The starting design is an 89-residue helical minibinder that lays its first and third helices against a SUKH-3 domain containing protein from Streptomyces. All structures and binding outcomes here are computed rather than measured.

Target: MRPRTRPVRHNRSDLMTDNTMAGRWSPKTDRVLREAGWTPQRRVATEQWERTLRESDGFSAHEKVRAFLAEFGGLTFALTGAGAKVALLPFSINPLEGQWESDIFEEMSEYAGTAVYPIGEMAKGHLFLGMAEDGSIFRGRDAVDFFAESGDQALDKLIVGYR

Starting binder: RKREKLENRLYKRIKRLQELLSELRDDELKREFRALIELIEDFWKEILESDDDDDEDLEELIKFADRLIVILFRAVMEEEEEEERRRRR

Co-folded model of the target and the binder:
Amino acid sequence: MRPRTRPVRHNRSDLMTDNTMAGRWSPKTDRVLREAGWTPQRRVATEQWERTLRESDGFSAHEKVRAFLAEFGGLTFALTGAGAKVALLPFSINPLEGQWESDIFEEMSEYAGTAVYPIGEMAKGHLFLGMAEDGSIFRGRDAVDFFAESGDQALDKLIVGYR
Amino acid sequence: RKREKLENRLYKRIKRLQELLSELRDDELKREFRALIELIEDFWKEILESDDDDDEDLEELIKFADRLIVILFRAVMEEEEEEERRRRR
């Protein structure tokens, strides 16, 4: 018999992380990120993405987006099913999803009041994701809206299923 | 206005459509969406063979491709939901 009260073996950050302490995200988000290849020390090169998007579209990466892409760039998430509040949708963190889409990111920048840099897509390319200079996240294609206050919050929303 | 940008945007959407099509399992539906993707490619070819550089036609074709991406994505997700229901039996 395997009752739900049986301890599940986790590292201490999972057990000590709740919404009121110091965790970056929920325990579910931590697990999904790790399953996708994330580790706390993950660092990928961003220079080729930056060069490509500068040459094709004139995008200029700001400090916060560069840090975000170094940690999470290249990760893909094939999520399906019910989330906490909304259905889970697949998404990916890949700034090249914004290549040739400078018009849409110009719209996001006007909405945000500051430059927004591409960071990926959700729903198999239905919506683009971008990060403003202060780290806040916007999404859109035809219409643009605010999505999250930070990259960490955006990941938590996408993985847990909040809108 | 850069013709190259519009053609790259259209190419990008066609590749996304082809990727989504490969995920669809219903053969009849797959054939129908393939025909629509081929129609986009045929229209693009006609624009390229035109003696005029008509960016408006490319922009409208991109809008059509974007709408088709939404429709095809929904079809793929509906198949996934049906499969999940069958697995729960």

The binder's helix 1 presents lysines and arginines to the target's Trp100 and the acidic Glu97, Glu101 and Asp103, then runs past target Lys124. Helix 3 lies against a surface made of loops and strand, including target Leu89, Ala123, Lys124, His126 and Arg141.

## Trial 1: Arg13Glu and Phe73Tyr

Binder Arg13, on helix 1, pairs with target Glu101 close to Arg141, while Phe73, on helix 3, rests against target Leu89, Pro90, Ala123 and Lys124. Given Arg13Glu and Phe73Tyr, predicted binding drops sharply, and neither is kept.

Glu13 pairs with Arg141 but faces the like charge of Glu101, and Tyr73 loses Leu89 and Pro90. Repulsion, a hydroxyl on a nonpolar patch, or both could be responsible.

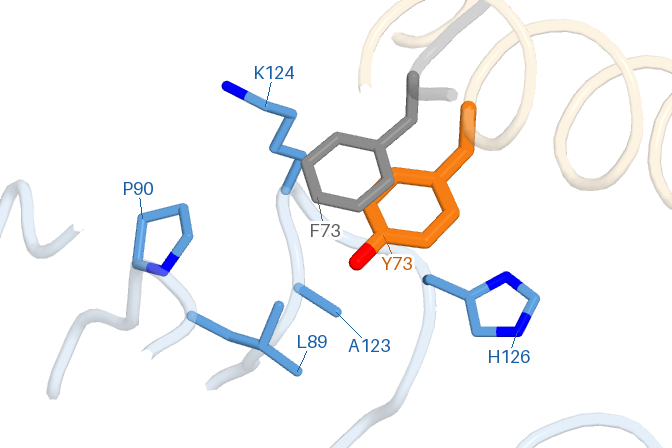
Phe73Tyr, with the old side chain gray, the new one orange, and target Leu89, Pro90, Ala123, Lys124 and His126 blue. The close-ups each come from a single predicted structure, whose polar contacts are dashed; the text counts only contacts that most of the models share.

## Trial 2: Glu28Asp

Binder Glu28 sits on helix 2, off the interface. From what the model says, Glu28Asp likely has no effect on binding. The shorter acid keeps the charge and also stays clear of the target. The start remains the running best.

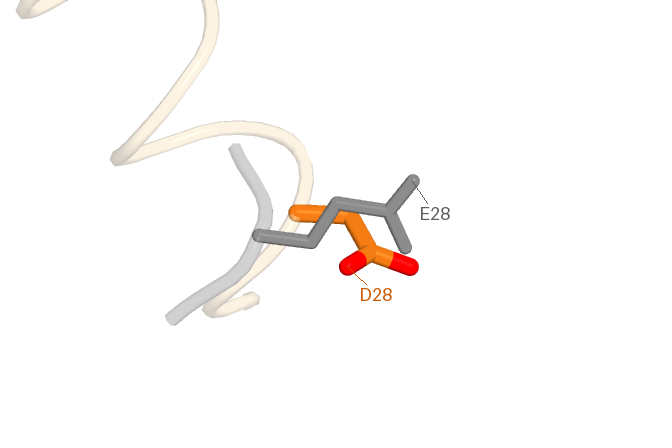
Glu28Asp, with no target residue near enough to draw.

## Trial 3: Ser50Asp and Arg67Lys

Neither the binder's loop residue Ser50 nor its helix 3 Arg67 engages the target. Honestly, the Ser50Asp and Arg67Lys mutant looks like a wash in the prediction. The replacements find no partners either, which probably explains it, and they are left behind.

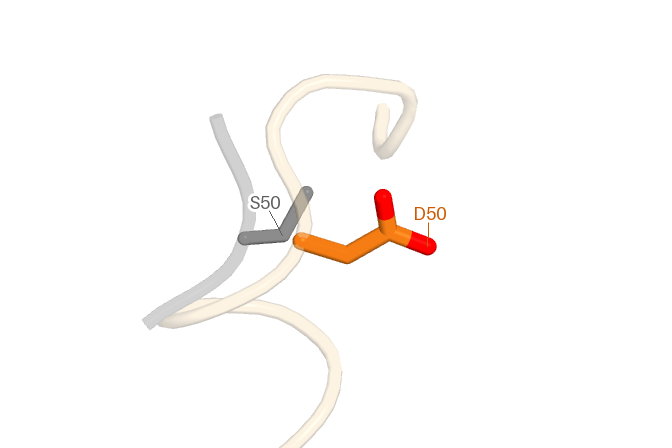
Ser50Asp, with no target residue in range.

## Trial 4: Lys12Arg and Leu20Gln

On helix 1, binder Lys12 pairs with target Glu101 and hydrogen-bonds to the backbone of Glu97 and Gln99, while Leu20 leans on target Lys124. The short version for Lys12Arg with Leu20Gln: likely no change in predicted binding.

Arg12 adds a backbone bond to target Leu96 but gives up Glu101. Gln20 still touches Lys124, though binder Glu23 loses its salt bridge there. Gains and losses may cancel, and the pair is not kept.

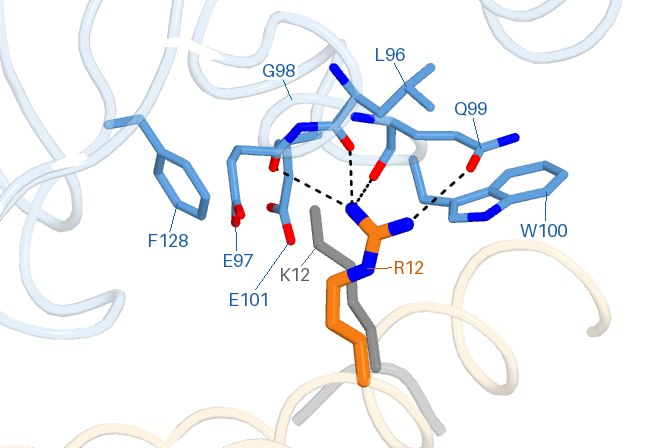
Lys12Arg beside target Leu96, Glu97, Gln99, Trp100 and Glu101.

## Trial 5: Val70His

Binder Val70, on helix 3, sits against target His126. Val70His yields a binder that is predicted to grip the target more firmly than the running best, and it is carried forward.

His70 keeps that contact and adds a hydrogen bond, so a polar ring seems a better partner for His126 than valine. Elsewhere, binder Arg9 gains a salt bridge to target Asp103, Met77 reaches target Leu89, and Arg16 shifts from target Lys124 to Gly125, all of which may contribute.

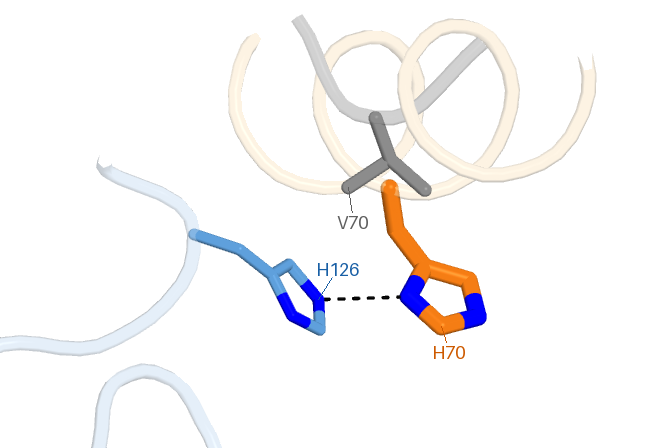
Val70His next to target His126.

## Trial 6: Asp66Glu and Phe73Arg

Binder Asp66, on helix 3, lies against target Arg141 and pairs with it, near Asp142. Binder Phe73 now touches target Leu89, Ala123, Lys124 and His126. Carrying Asp66Glu and Phe73Arg, the binder underperforms the running best in modelled binding, so both are dropped.

Glu66 retains the salt bridge without the packing. Arg73 keeps only His126, and binder His70 loses its hydrogen bond. Losing the aromatic ring is a plausible cause, though the longer acid may share the blame.

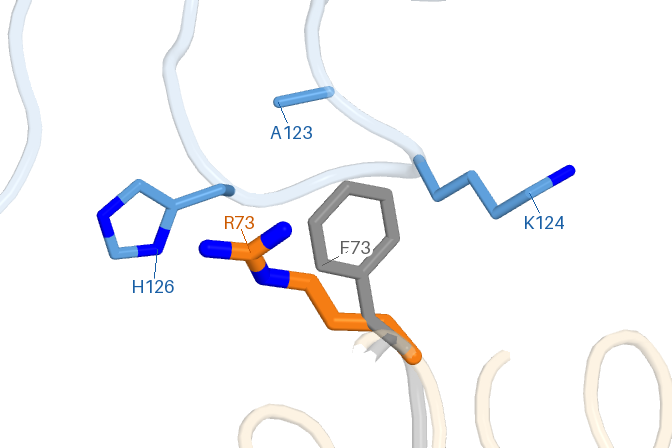
Phe73Arg, with the old binder overlaid on the new pose, near target Ala123, Lys124 and His126.

## Trial 7: Asp66Tyr

Binder Asp66, the partner of target Arg141, now changes alone. Given Asp66Tyr, computed binding falls steeply, and the aspartate stays.

Tyr66 still lies against Arg141 but cannot form a salt bridge, and binder Met77 comes away from target Leu89 and Lys124. The missing charge probably matters, and the ring's bulk may also disturb how helix 3 sits.

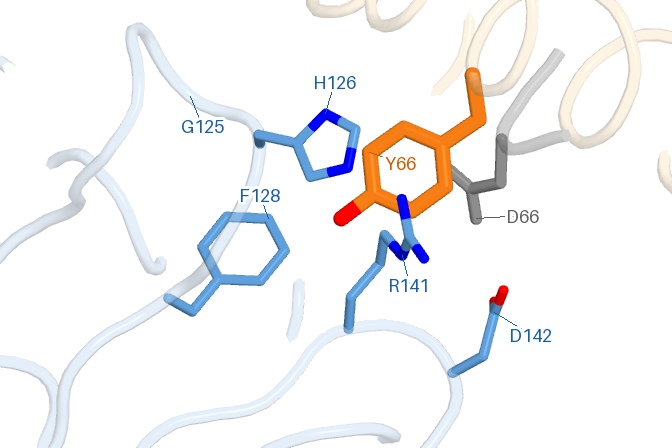
Asp66Tyr among target Gly125, His126, Phe128, Arg141 and Asp142.

## Trial 8: Leu20Asp and Glu80Leu

Both binder residues meet target Lys124, Leu20 through packing and Glu80, on helix 3, through a salt bridge. From what the model says, Leu20Asp with Glu80Leu likely diminishes binding a great deal. Neither is kept.

Asp20 pairs with Lys124, while Leu80 only grazes it. Binder Lys5 loses its salt bridge to target Asp103, and His70 its bond to target His126. Moving the acid between helices apparently unsettles the wider interface, though the two substitutions cannot be separated.

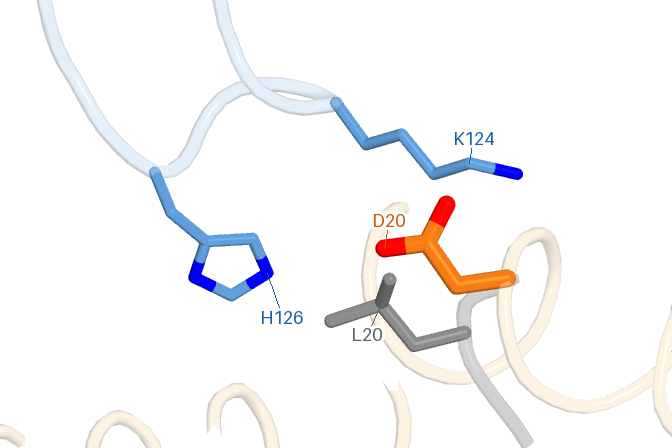
Leu20Asp with target Lys124 and His126.

## Trial 9: Glu7Gln and Asn8Tyr

Early in helix 1, binder Glu7 has no lasting partner on the target, and Asn8 touches target Trp100. The Glu7Gln and Asn8Tyr mutant looks like an improvement in predicted binding. Both join His70 in the running best.

Tyr8 touches the same tryptophan and Gln7 stays free. An aromatic ring plausibly covers the indole better than a small amide does, but removing a negative charge from a helix that faces an acidic patch could also help.

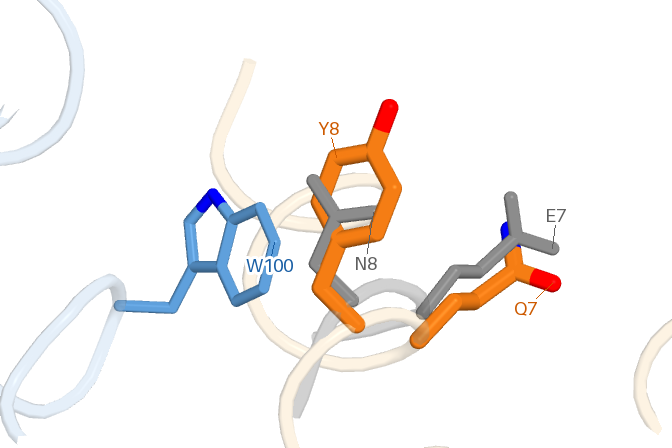
Asn8Tyr and Glu7Gln with target Trp100.

## Trial 10: Glu32Lys

Binder Glu32, on helix 2, lies outside the interface. The short version for Glu32Lys: likely no change in computed binding. Lys32 does not engage the target either, so the charge here seems unimportant. The running best stands.

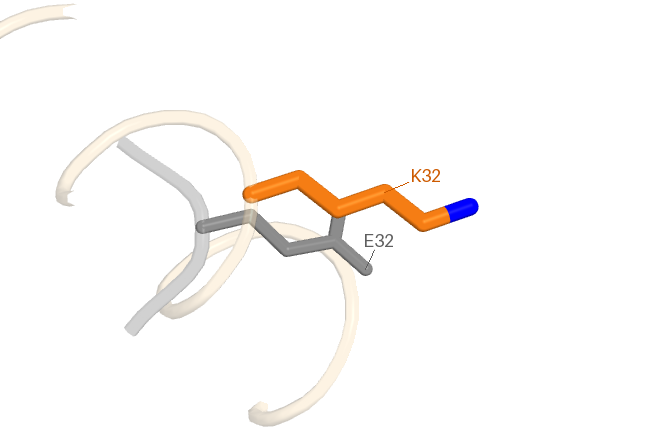
Glu32Lys, with no target residue close enough to show.

## Trial 11: Glu81Ala

Binder Glu81, on helix 3, has no regular partner on the target. Glu81Ala yields a binder expected to grip about as firmly as the running best. Alanine makes no contact and presumably removes nothing the interface uses. It is not carried forward.

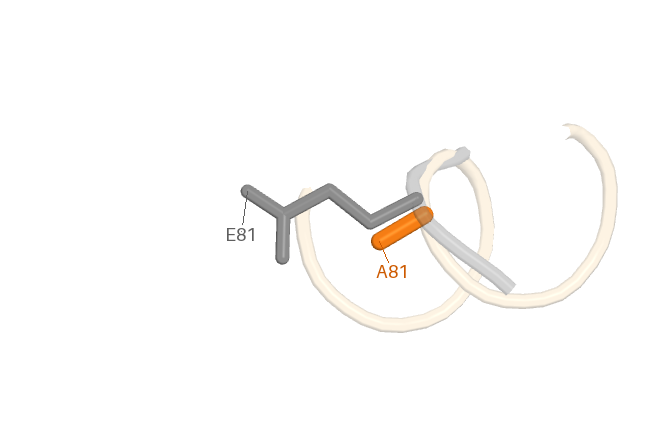
Glu81Ala, too far from the target for any of its residues to appear.

## Trial 12: Glu23Met and Phe73Trp

Binder Glu23, on helix 1, pairs with target Lys124, which Phe73 also touches along with target Leu89, Ala123 and His126. With Glu23Met and Phe73Trp, the binder falls far short of the running best in predicted binding, and both are discarded.

Met23 touches Lys124 without pairing, Trp73 loses contact with it, and binder Glu80's salt bridge to it breaks too. The cost may come from leaving that lysine without its acidic partners, from fitting a larger ring, or both.

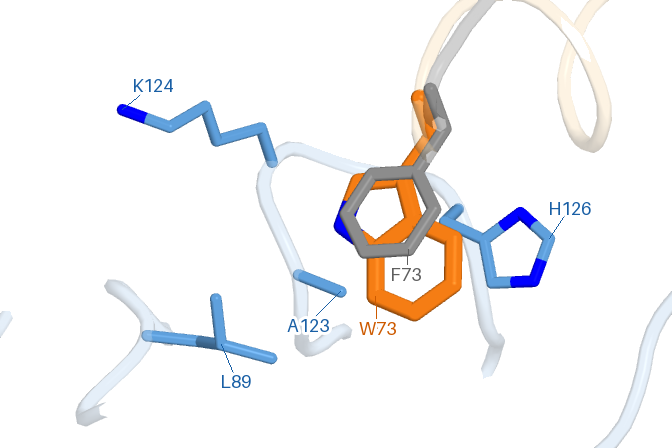
Phe73Trp amid target Leu89, Ala123, Lys124 and His126.

## Trial 13: Asp66Asn

Binder Asp66 pairs with target Arg141 beside the like-charged Asp142, and asparagine keeps its shape without its charge. Given Asp66Asn, predicted binding drops, so the aspartate is retained.

Asn66 touches and hydrogen-bonds to both target residues, yet this apparently cannot replace the salt bridge. Together with the larger loss for tyrosine, that suggests the position favors negative charge and tolerates bulk poorly.

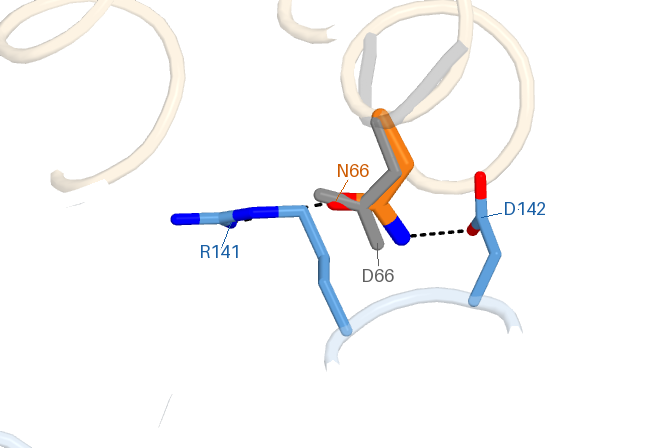
Asp66Asn facing target Arg141 and Asp142.

## Trial 14: Leu72Gln

Binder Leu72, on helix 3, makes no persistent contact with the target. According to the model, Leu72Gln likely diminishes binding greatly, and it is not kept.

Gln72 does not engage the target either, though binder Lys12 slips off target Trp100 and Leu20 off target Lys124. Contacts at position 72 do not explain the loss. The leucine may help hold the binder's own helices in place.

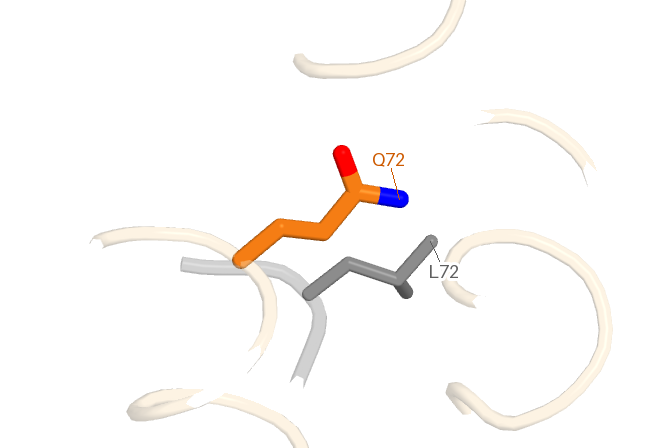
Leu72Gln, with no target residue within drawing distance.

## Trial 15: Arg16Glu and Glu80Arg

Binder Arg16, on helix 1, rests on target Gly125 near the like-charged Arg141, and Glu80 pairs with target Lys124. Honestly, the Arg16Glu and Glu80Arg mutant looks like a step backward in the prediction, and it is set aside.

Glu16 gains a salt bridge to Arg141, but Arg80 lets go of the target. Binder Lys5 loses its hydrogen bond to target Ser102, and Lys12 its bonds to the target backbone. Those losses probably outweigh the new pairing.

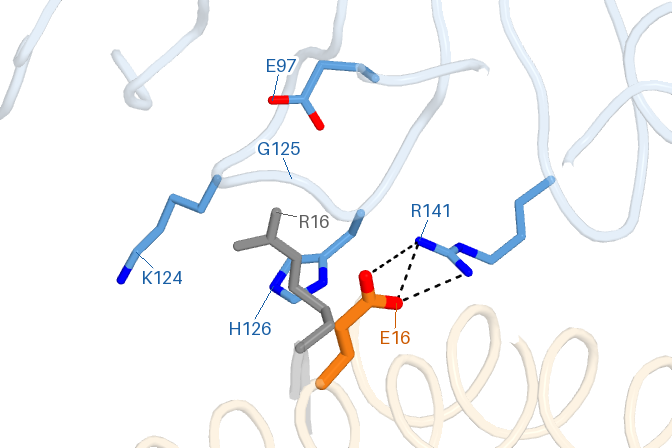
Arg16Glu near target Glu97, Lys124, Gly125, His126 and Arg141.

## The best design and what the target wants

The best design carries Glu7Gln, Asn8Tyr and Val70His. It is predicted to bind far better than the start, with a confidently modelled interface.

Final binder: RKREKLQYRLYKRIKRLQELLSELRDDELKREFRALIELIEDFWKEILESDDDDDEDLEELIKFADRLIHILFRAVMEEEEEEERRRRR

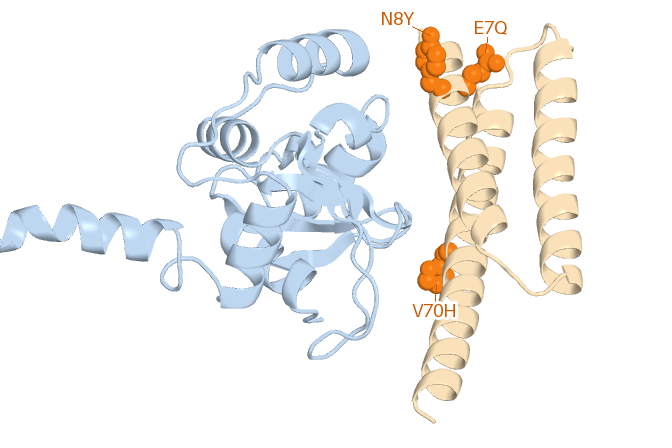
The whole final complex, with the target pale blue, the binder pale orange, and the side chains changed by Glu7Gln, Asn8Tyr and Val70His as orange spheres.

On helix 1, the predictions favor a basic face, with binder Lys5, Arg9, Lys12 and Arg13 meeting target Glu101, Asp103 and the nearby backbone. They also favor tyrosine at position 8 against target Trp100 together with a neutral position 7, a combination tested only as a pair.

On helix 3, the clearest predicted preferences are a small acid at position 66 for target Arg141, a hydrogen-bonding histidine at 70 for target His126, and leucine over glutamine at 72, probably for the binder's own packing. Phenylalanine appears to suit position 73, over target Leu89 and Ala123, although every replacement came with a second substitution. Target Lys124 seems well served by binder Leu20 and the acids at 23 and 80.

The predictions argue against neutralizing position 66 and against rearranging charges around target Lys124 and Arg141, where designs that gain a salt bridge lose other contacts. The substitutions tried at binder positions 28, 32, 50, 67 and 81, none of which engages the target, make little predicted difference.